Researcher: The target is a DUF1643 domain-containing protein from Microbacteriaceae.

Target sequence: MEWLYERTEDNSARFALGAVGERPLVCIGLNPSTATPTRLDATLTRVQAVAAFHGYDSFLMLNVYPLRSTDPAGLPVELDSELVEANARQIRKVLNDCDPDVWAAWGALITKRLSLVPTLIELLELPELTNARWFSHGPISKDGHPHHPLYVKDADPLMPFDIEPYRDKLRRLLPVERPHTVFHTRRTSPPAS

Starting minibinder: MSLEELREFIEEFDNALEYFLDEAEDYNESDGDSEEQEEYEEEALEEFLKFYRNMFIKMLEAQ

Predicted complex (target, then binder):
């Protein structure tokens, strides 16, 4: 019944959505889609079910980037730095004094959204997340990325996820800074299908 | 349920299926062969489809 729901006034971005409780499972996805407290989408319905199956009394959904999109190609190539900063502030606020259990769930799609890698690294350096207990749900990808919640099976175990080596892996994906002051080119996302 | 709500559900399903298929391209670390990977993918797809079927039924019942 009681919900935590943090979003922009125009509802174009969602920072947090969860049911209030004593033992939440925190899930960090890539970006929010359509869910609200009155209408969960498939992803959050699954997150809630996984939390309950593993003995948590509540859940909290957070995201690497807060802009709502149902279309995988809908995220901008250049991120809005004000949204990035607001998202970090909201994450720190909602996790303050929490010692959370965190389910990494942004998906192997992070490799197709390389503009989000610096933001993810910054989030993983937040004190509230650096000292969290990290998990993946079920197997991780061959390259070590945690899967999106809709891919894994409900009854798969929560497995310890070594966040420190993963963060080092992410740093190796960052582009090398150019020595010249020419404009830099970003790869565009693949066309949506 | 309105036609607009149905259209939104179908769009959400199509996009979610695209996310699922993209995740399936990245084989699991612990799977040693293609047969185990295919079995995991089939079971995960079945659960994915079941979630959407149940969500659709709930939408119809909430009229």
């Amino acid at each position: 019944m009681e919900w935590l729901y943090e979003r922009t006034e125009d509802n174009s971005a969602r920072f947090a959505l969860g049911a209030v409780g004593e033992r939440p499972l925190v899930c960090i996805g890539l970006n929010p889609s359509t869910a609200t407290p009155t209408r969960l989408d498939a992803t959050l319905t699954r997150v809630q079910a996984v939390a309950a199956f593993h003995g948590y009394d509540s859940f909290l959904m957070l995201n690497v980037y807060p802009l709502r999109s149902t279309d995988p190609a809908g995220l901008p190539v250049e991120l809005d730095s004000e949204l990035v900063e607001a998202n970090a502030r909201q994450i720190r606020k909602v996790l303050n004094d929490c010692d959370p259990d965190v389910w990494a769930a942004w998906g192997a799609l992070i490799t197709k959204r390389l503009s989000l890698v610096p933001t993810l690294i910054e989030l993983l350096e937040l004190p509230e997340l650096t000292n969290a207990r990290w998990f993946s749900h079920g197997p991780i990808s061959k390259d070590g990325h945690p899967h999106h919640p809709l891919y894994v099976k409900d009854a798969d175990p929560l497995m310890p996820f070594d966040i420190e080596p993963y963060r080092d892996k992410l740093r190796r994906l960052l582009p090398v800074e150019r020595p010249h002051t020419v404009f830099h080119t970003r790869r565009t996302s693949p066309p949506a299908s | 349920m309105s036609l607009e709500e149905l259209r939104e559900f179908i769009e959400e399903f199509d996009n979610a299926l695209e996310y699922f298929l993209d995740e399936a391209e990245d084989y699991n670390e612990s799977d040693g062969d293609s047969e185990e990977q295919e079995e995991y993918e089939e079971e995960a797809l079945e659960e994915f489809l079941k979630f959407y079927r149940n969500m659709f039924i709930k939408m119809l019942e909430a009229q």

Everything said here about structures and binding is computed rather than measured.

The first variant makes the binder replacements E23D and A44N. E23 hydrogen-bonds to target A108 and H147, while A44 grazes target Y151 and K153. What happens?

Modeller: The pair is computed to be neutral, so the start remains the reference. D23 reaches the backbones of target A108 and H148, and N44 bonds to Y151 and K153. Binder Y40 loses its hold on K153, possibly offsetting those gains.

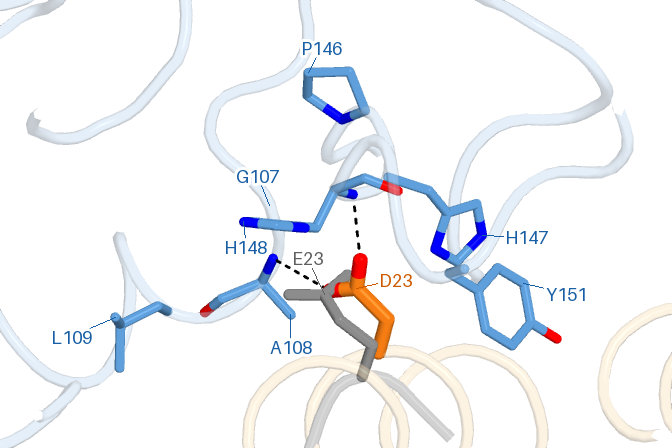
E23D near target A108, H147 and H148, with the old side chain gray, the new one orange and target residues blue. Here and below, any dashes link polar atoms that lie close in one sampled model; the discussion ignores those that don't recur across predictions.

Researcher: What about Y27D with E43S? Y27 has no lasting target contact, and E43 forms a salt bridge with target K153.

Modeller: No real change is expected, and neither is kept. D27 hydrogen-bonds to target K142 and H147, while S43 trades the salt bridge for a hydrogen bond.

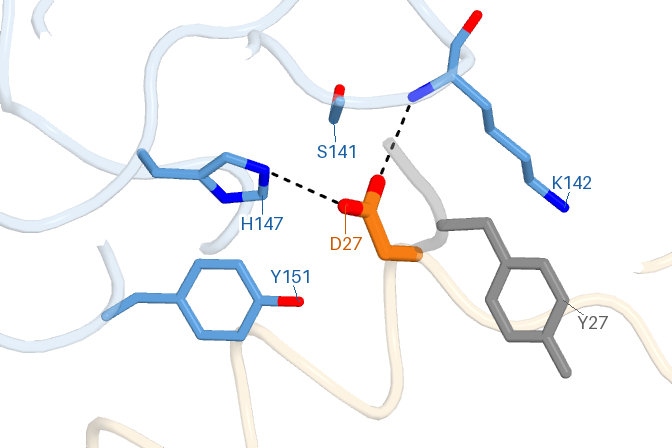
Y27D beside target S141, K142 and H147.

Researcher: And A44D with M59W? A44 lies at the edge of target Y151 and K153, and M59 brushes target R39.

Modeller: They are expected to hurt, though no reliable pose emerges, so the cause is uncertain.

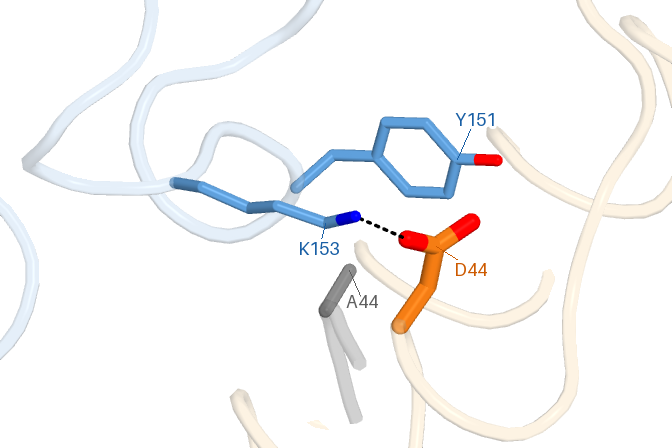
A44D beside target Y151 and K153.

Researcher: Next are A16D and G32E. A16 only skims target L150, and G32 sits in the binder's loop without a steady partner.

Modeller: This variant is computed to be favorable and becomes the reference. D16 rests against L150, and E32 still has no partner. Fuller contact may contribute, but hardly explains the gain.

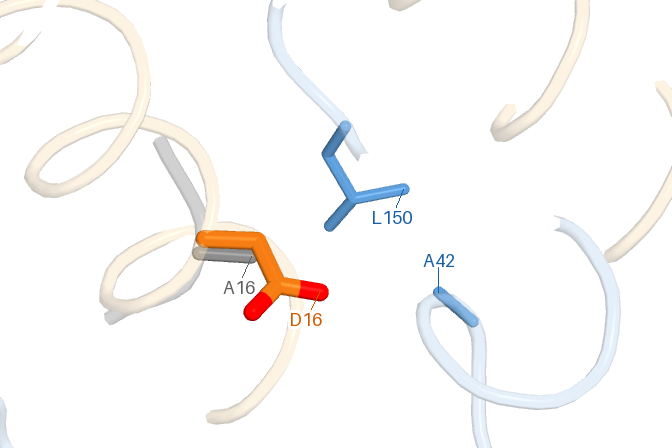
A16D with target A42 and L150.

Researcher: Suppose Y19I joins E23D. Y19 hydrogen-bonds to target N31 and lies against P72, L109 and H148. E23 bonds to target A108 and H147.

Modeller: The predicted effect is neutral, leaving the reference unchanged. I19 gives up the hydrogen bond but keeps the packing and adds target L150, suggesting that a branched hydrocarbon can stand in for the ring. D23 again reaches the H148 backbone.

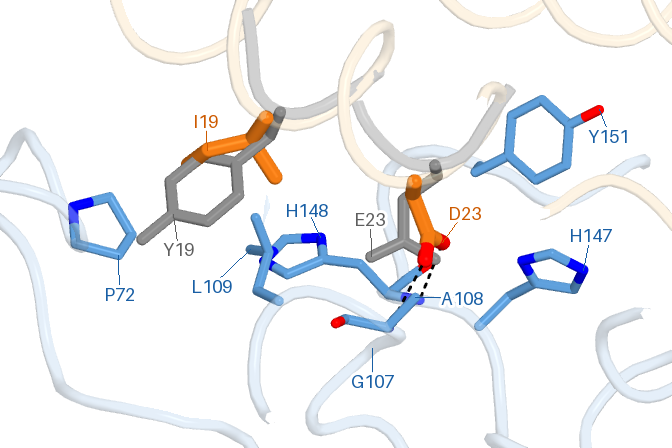
E23D and Y19I among target P72, A108, H147 and H148.

Researcher: How about E23Q, D26W and Y27W? E23 holds target A108 and H147, while D26 and Y27 skim target S141 and K142, respectively.

Modeller: Together they are expected to hurt. Q23 loses its hydrogen bonds and touches only target Y151. W26 makes little contact, and W27 leans on H147. This site may need a carboxylate at 23 to accept hydrogen bonds, though the tryptophans could also be responsible.

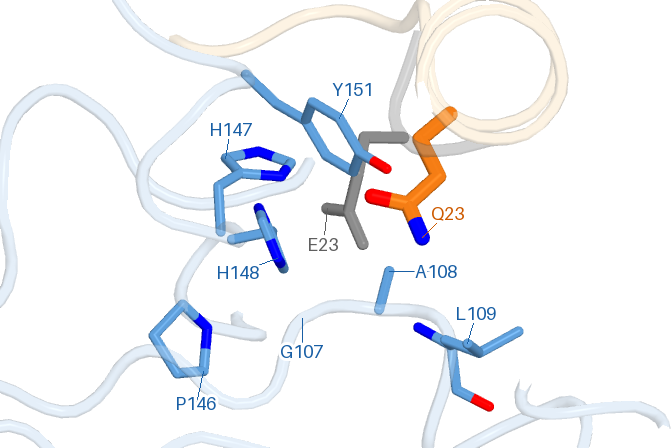
E23Q near target A108, H147 and Y151.

Researcher: Now E23D comes with F51R. E23 bonds to target A108 and H147, and F51, on the second helix, lies against target A42 and T45.

Modeller: The combination is computed to be favorable, and both enter the reference. D23 bonds to target A108, H147 and H148. R51 forms a salt bridge with target D154 and bonds to the L150 backbone, despite the positive R46 nearby. The earlier E23D variants are neutral, which points toward R51 without isolating it.

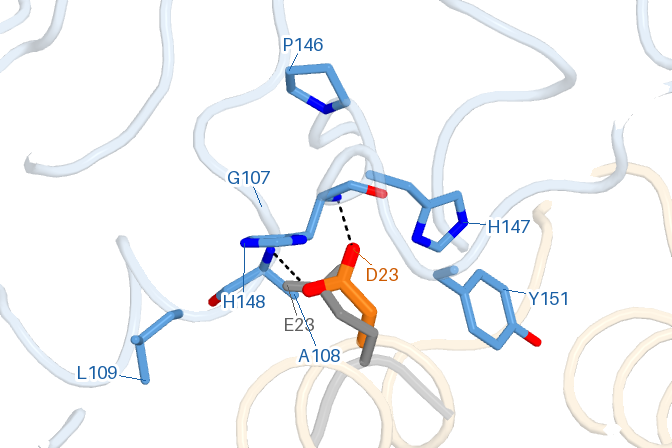
E23D with target A108, H147 and H148.

Researcher: Take E12D, Y19K and F48Y. E12 pairs with target R39, Y19 covers target P72, L109 and H148, and F48 contacts target L150.

Modeller: These are expected to hurt badly. D12 loses the salt bridge, K19 retains only H148, and Y48 stays on L150. The shorter acid probably cannot reach, and lysine may suit the nonpolar patch poorly.

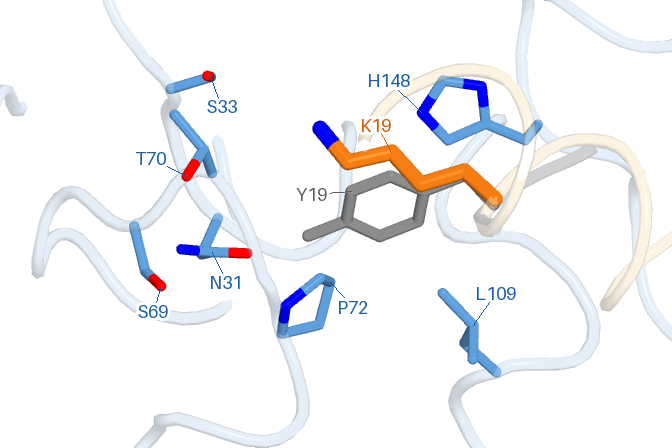
Y19K near target P72, L109 and H148.

Researcher: What of F20I and S30L? F20 rests on target Y151, and S30 grazes target P139.

Modeller: The computed effect is strongly unfavorable. I20 touches target L150 and Y151, and L30 meets P139, but binder D23 and R51 lose their bonds to target H147 and L150. The new packing may displace those polar anchors.

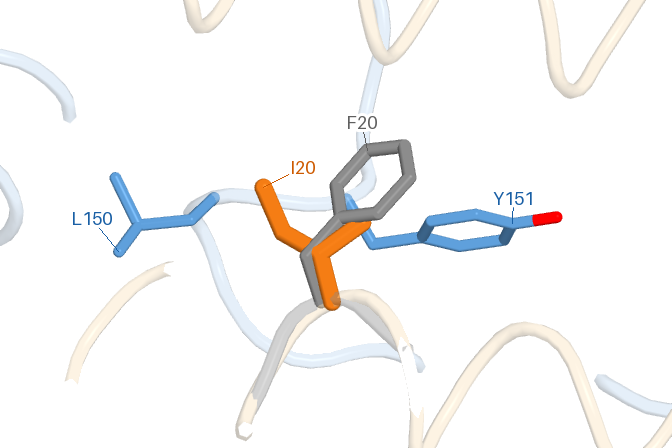
F20I beside target L150 and Y151.

Researcher: Consider D16T, E25D and A44F. D16 contacts target L150, E25 pairs with target K112, and A44 sits against target Y151.

Modeller: This set is expected to hurt greatly, and it yields no trustworthy pose. Phenylalanine might crowd Y151, but that is conjecture.

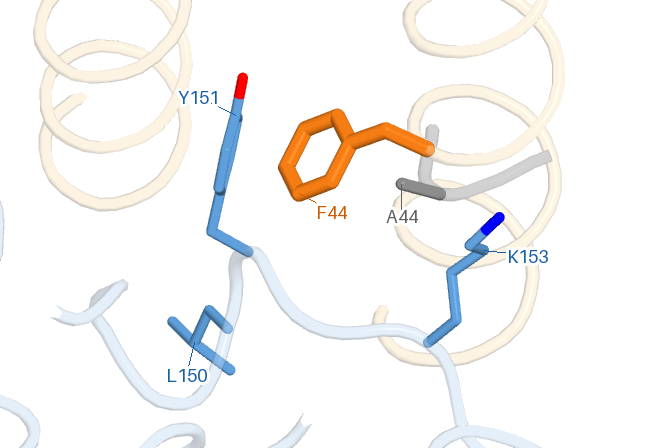
A44F near target L150, Y151 and K153.

Researcher: And E29W with M55Y? E29 shares a backbone hydrogen bond with target I140, and M55 touches target A42.

Modeller: The pair is computed to be unfavorable. Y55 gains a hydrogen bond to target R39, but W29 loses I140, and binder D26 loosens from target S141 and D143. A disturbed binder loop may outweigh the new bond.

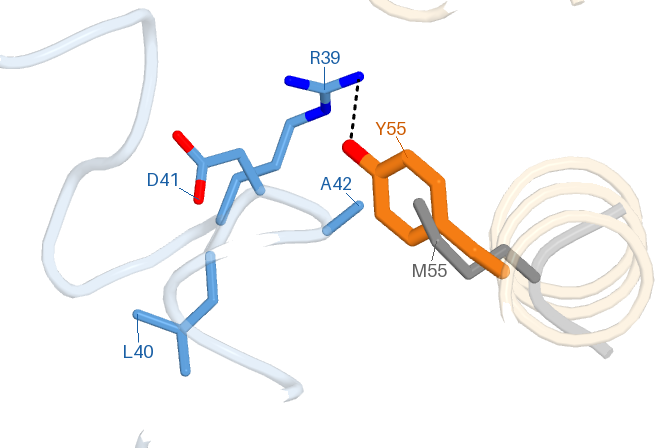
M55Y beside target R39, D41 and A42.

Researcher: Next come D22I and D26H. D22 forms a salt bridge with target K112. D26 bonds to target S141 and D143, close to the latter's negative charge.

Modeller: They are expected to help, and both join the reference. I22 nestles against target P72, A108, L109 and K112. H26 contacts target A108 and T111 and hydrogen-bonds to D143. Added nonpolar packing and relief of charge repulsion are both plausible reasons.

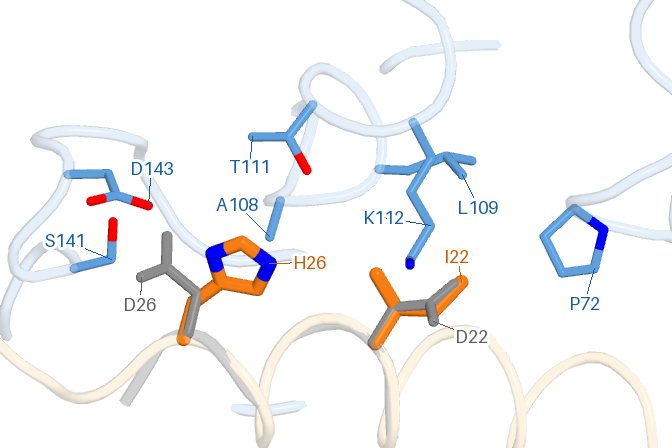
D26H and D22I among target A108, L109, K112 and D143.

Researcher: What about N28E and E47S? N28 touches target P139 and bonds to H147. E47 lies along target K153 and bonds to the D154 backbone.

Modeller: The outcome is computed to be highly unfavorable. S47 still bonds to D154, but E28 has no stable contact, and the binder loop loses its backbone bonds to target I140 and K142. N28 may help hold that loop in place.

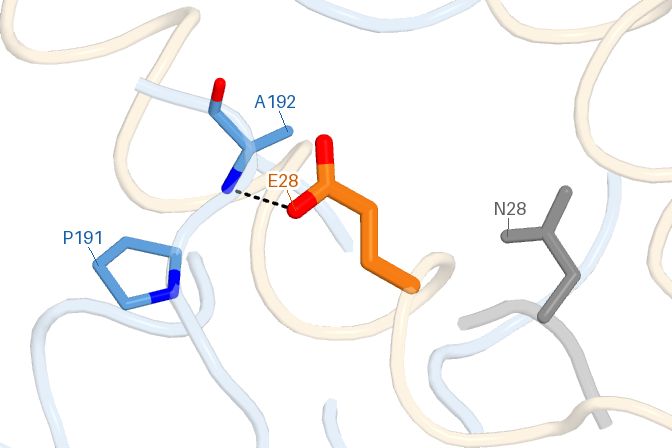
N28E with target P191 and A192, the old binder overlaid on the new pose.

Researcher: How do D16M and Y19T fare? D16 contacts target L150, while Y19 spans target N31, P72, L109 and H148.

Modeller: They are expected to hurt severely. The binder adopts a different pose, with both new residues around target D41 and A42. Threonine may be too small to secure the original patch.

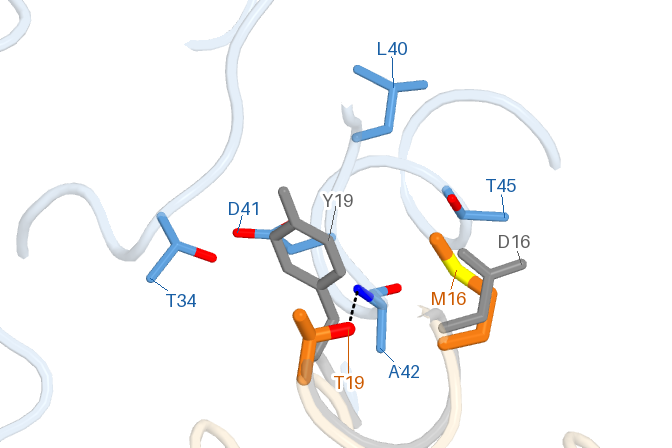
Y19T and D16M near target D41, A42 and T45, the old binder overlaid on the new pose.

Researcher: Then R7K, Y19I and E41I? R7 has no regular partner, Y19 spans target N31, P72, L109 and H148, and E41 skims target Y151.

Modeller: The trio is computed to be favorable and forms the new reference. I19 keeps P72 and H148, while K7 and I41 add no contacts. Binder H26 gains a backbone bond to target K142, but E25 loses its salt bridge. These contacts do not clearly explain the gain.

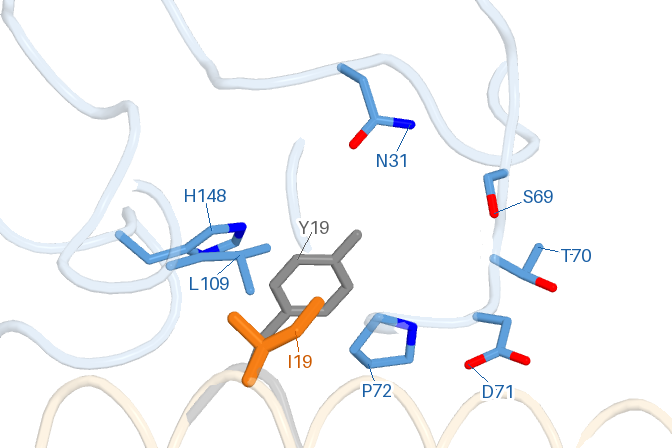
Y19I near target P72, L109 and H148.

Researcher: What about Y27D, Y52Q and M59R? The Y27 backbone bonds to target H147, Y52 lies on target A42, and M59 has no steady contact.

Modeller: The result is expected to be about even, so the reference stands. D27 preserves the bond, which needs no particular side chain. Q52 draws back from A42, and R59 approaches target R39, with little apparent net cost.

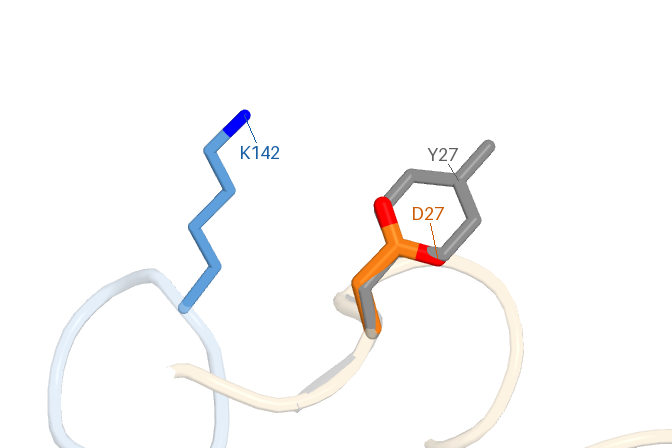
Y27D beside target K142.

Researcher: And E29R with E43R? E29 holds target I140, and E43 pairs with target K153.

Modeller: Reversing both charges is computed to be very unfavorable. R29 only brushes target P139, and R43 has no lasting partner. Serine at 43 appears tolerable, so repulsion from K153 or loss of the loop contact seems likelier than the missing salt bridge alone.

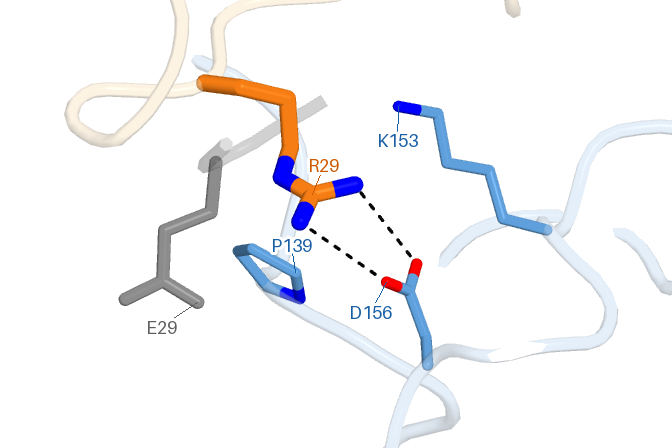
E29R near target P139, K153 and D156, the old binder overlaid on the new pose.

Researcher: Consider I19M, A24M and Y40K. I19 contacts target P72 and H148, and A24 touches target Y151. Y40 lies against target P139, Y151 and K153, bonding to K153 and D156.

Modeller: These are expected to hurt substantially, with no dependable pose to inspect. Losing the many contacts of Y40 is a possible cause, but the replacements cannot be separated.

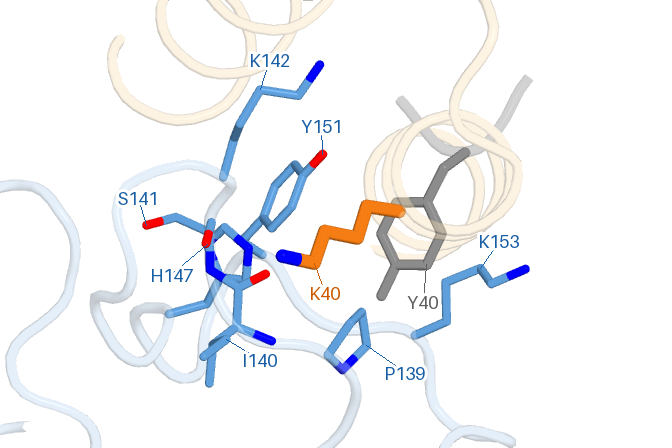
Y40K near target P139, Y151 and K153, the variant overlaid on the earlier design's pose.

Researcher: Which design is best overall?

Modeller: The one carrying R7K, A16D, Y19I, D22I, E23D, D26H, G32E, E41I and F51R. It is computed to be far more favorable than the start, with a confidently predicted interface.

Its sequence: MSLEELKEFIEEFDNDLEIFLIDAEHYNESDEDSEEQEEYIEEALEEFLKRYRNMFIKMLEAQ

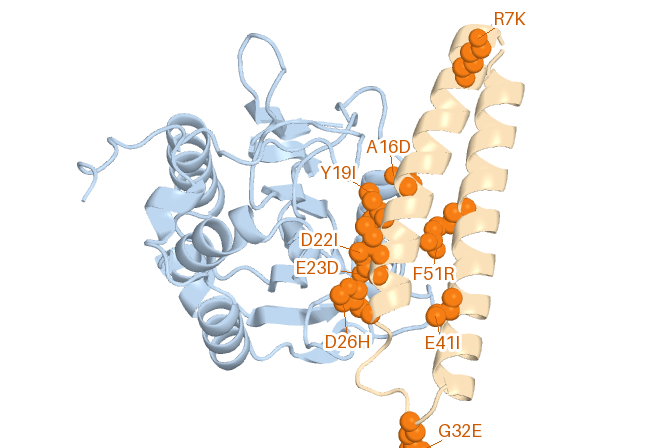
The final complex, with the target pale blue, the binder pale orange and side chains that differ from the start as orange spheres.

Researcher: What does this target want from a binder?

Modeller: On the first helix, the predictions favor isoleucine or tyrosine at 19 against target P72 and H148, and isoleucine at 22 against target A108 and L109. They favor an acid at 23 bonding to target A108 and H147, and histidine at 26 beside target D143. Binder F20, A24 and F48 cover target L150 and Y151, while N28 and E29 secure the loop at target H147 and I140.

On the second helix, they favor Y40 along target P139, Y151 and K153, a small residue at 44, and arginine at 51 facing target D154. Binder E12 and E43 complement target R39 and K153.

They disfavor lysine or threonine at 19, loss of the acid at 23, bulky replacements at 29 or 44, and positive charge facing target K153. Because every variant combines replacements, each single-position preference remains an inference.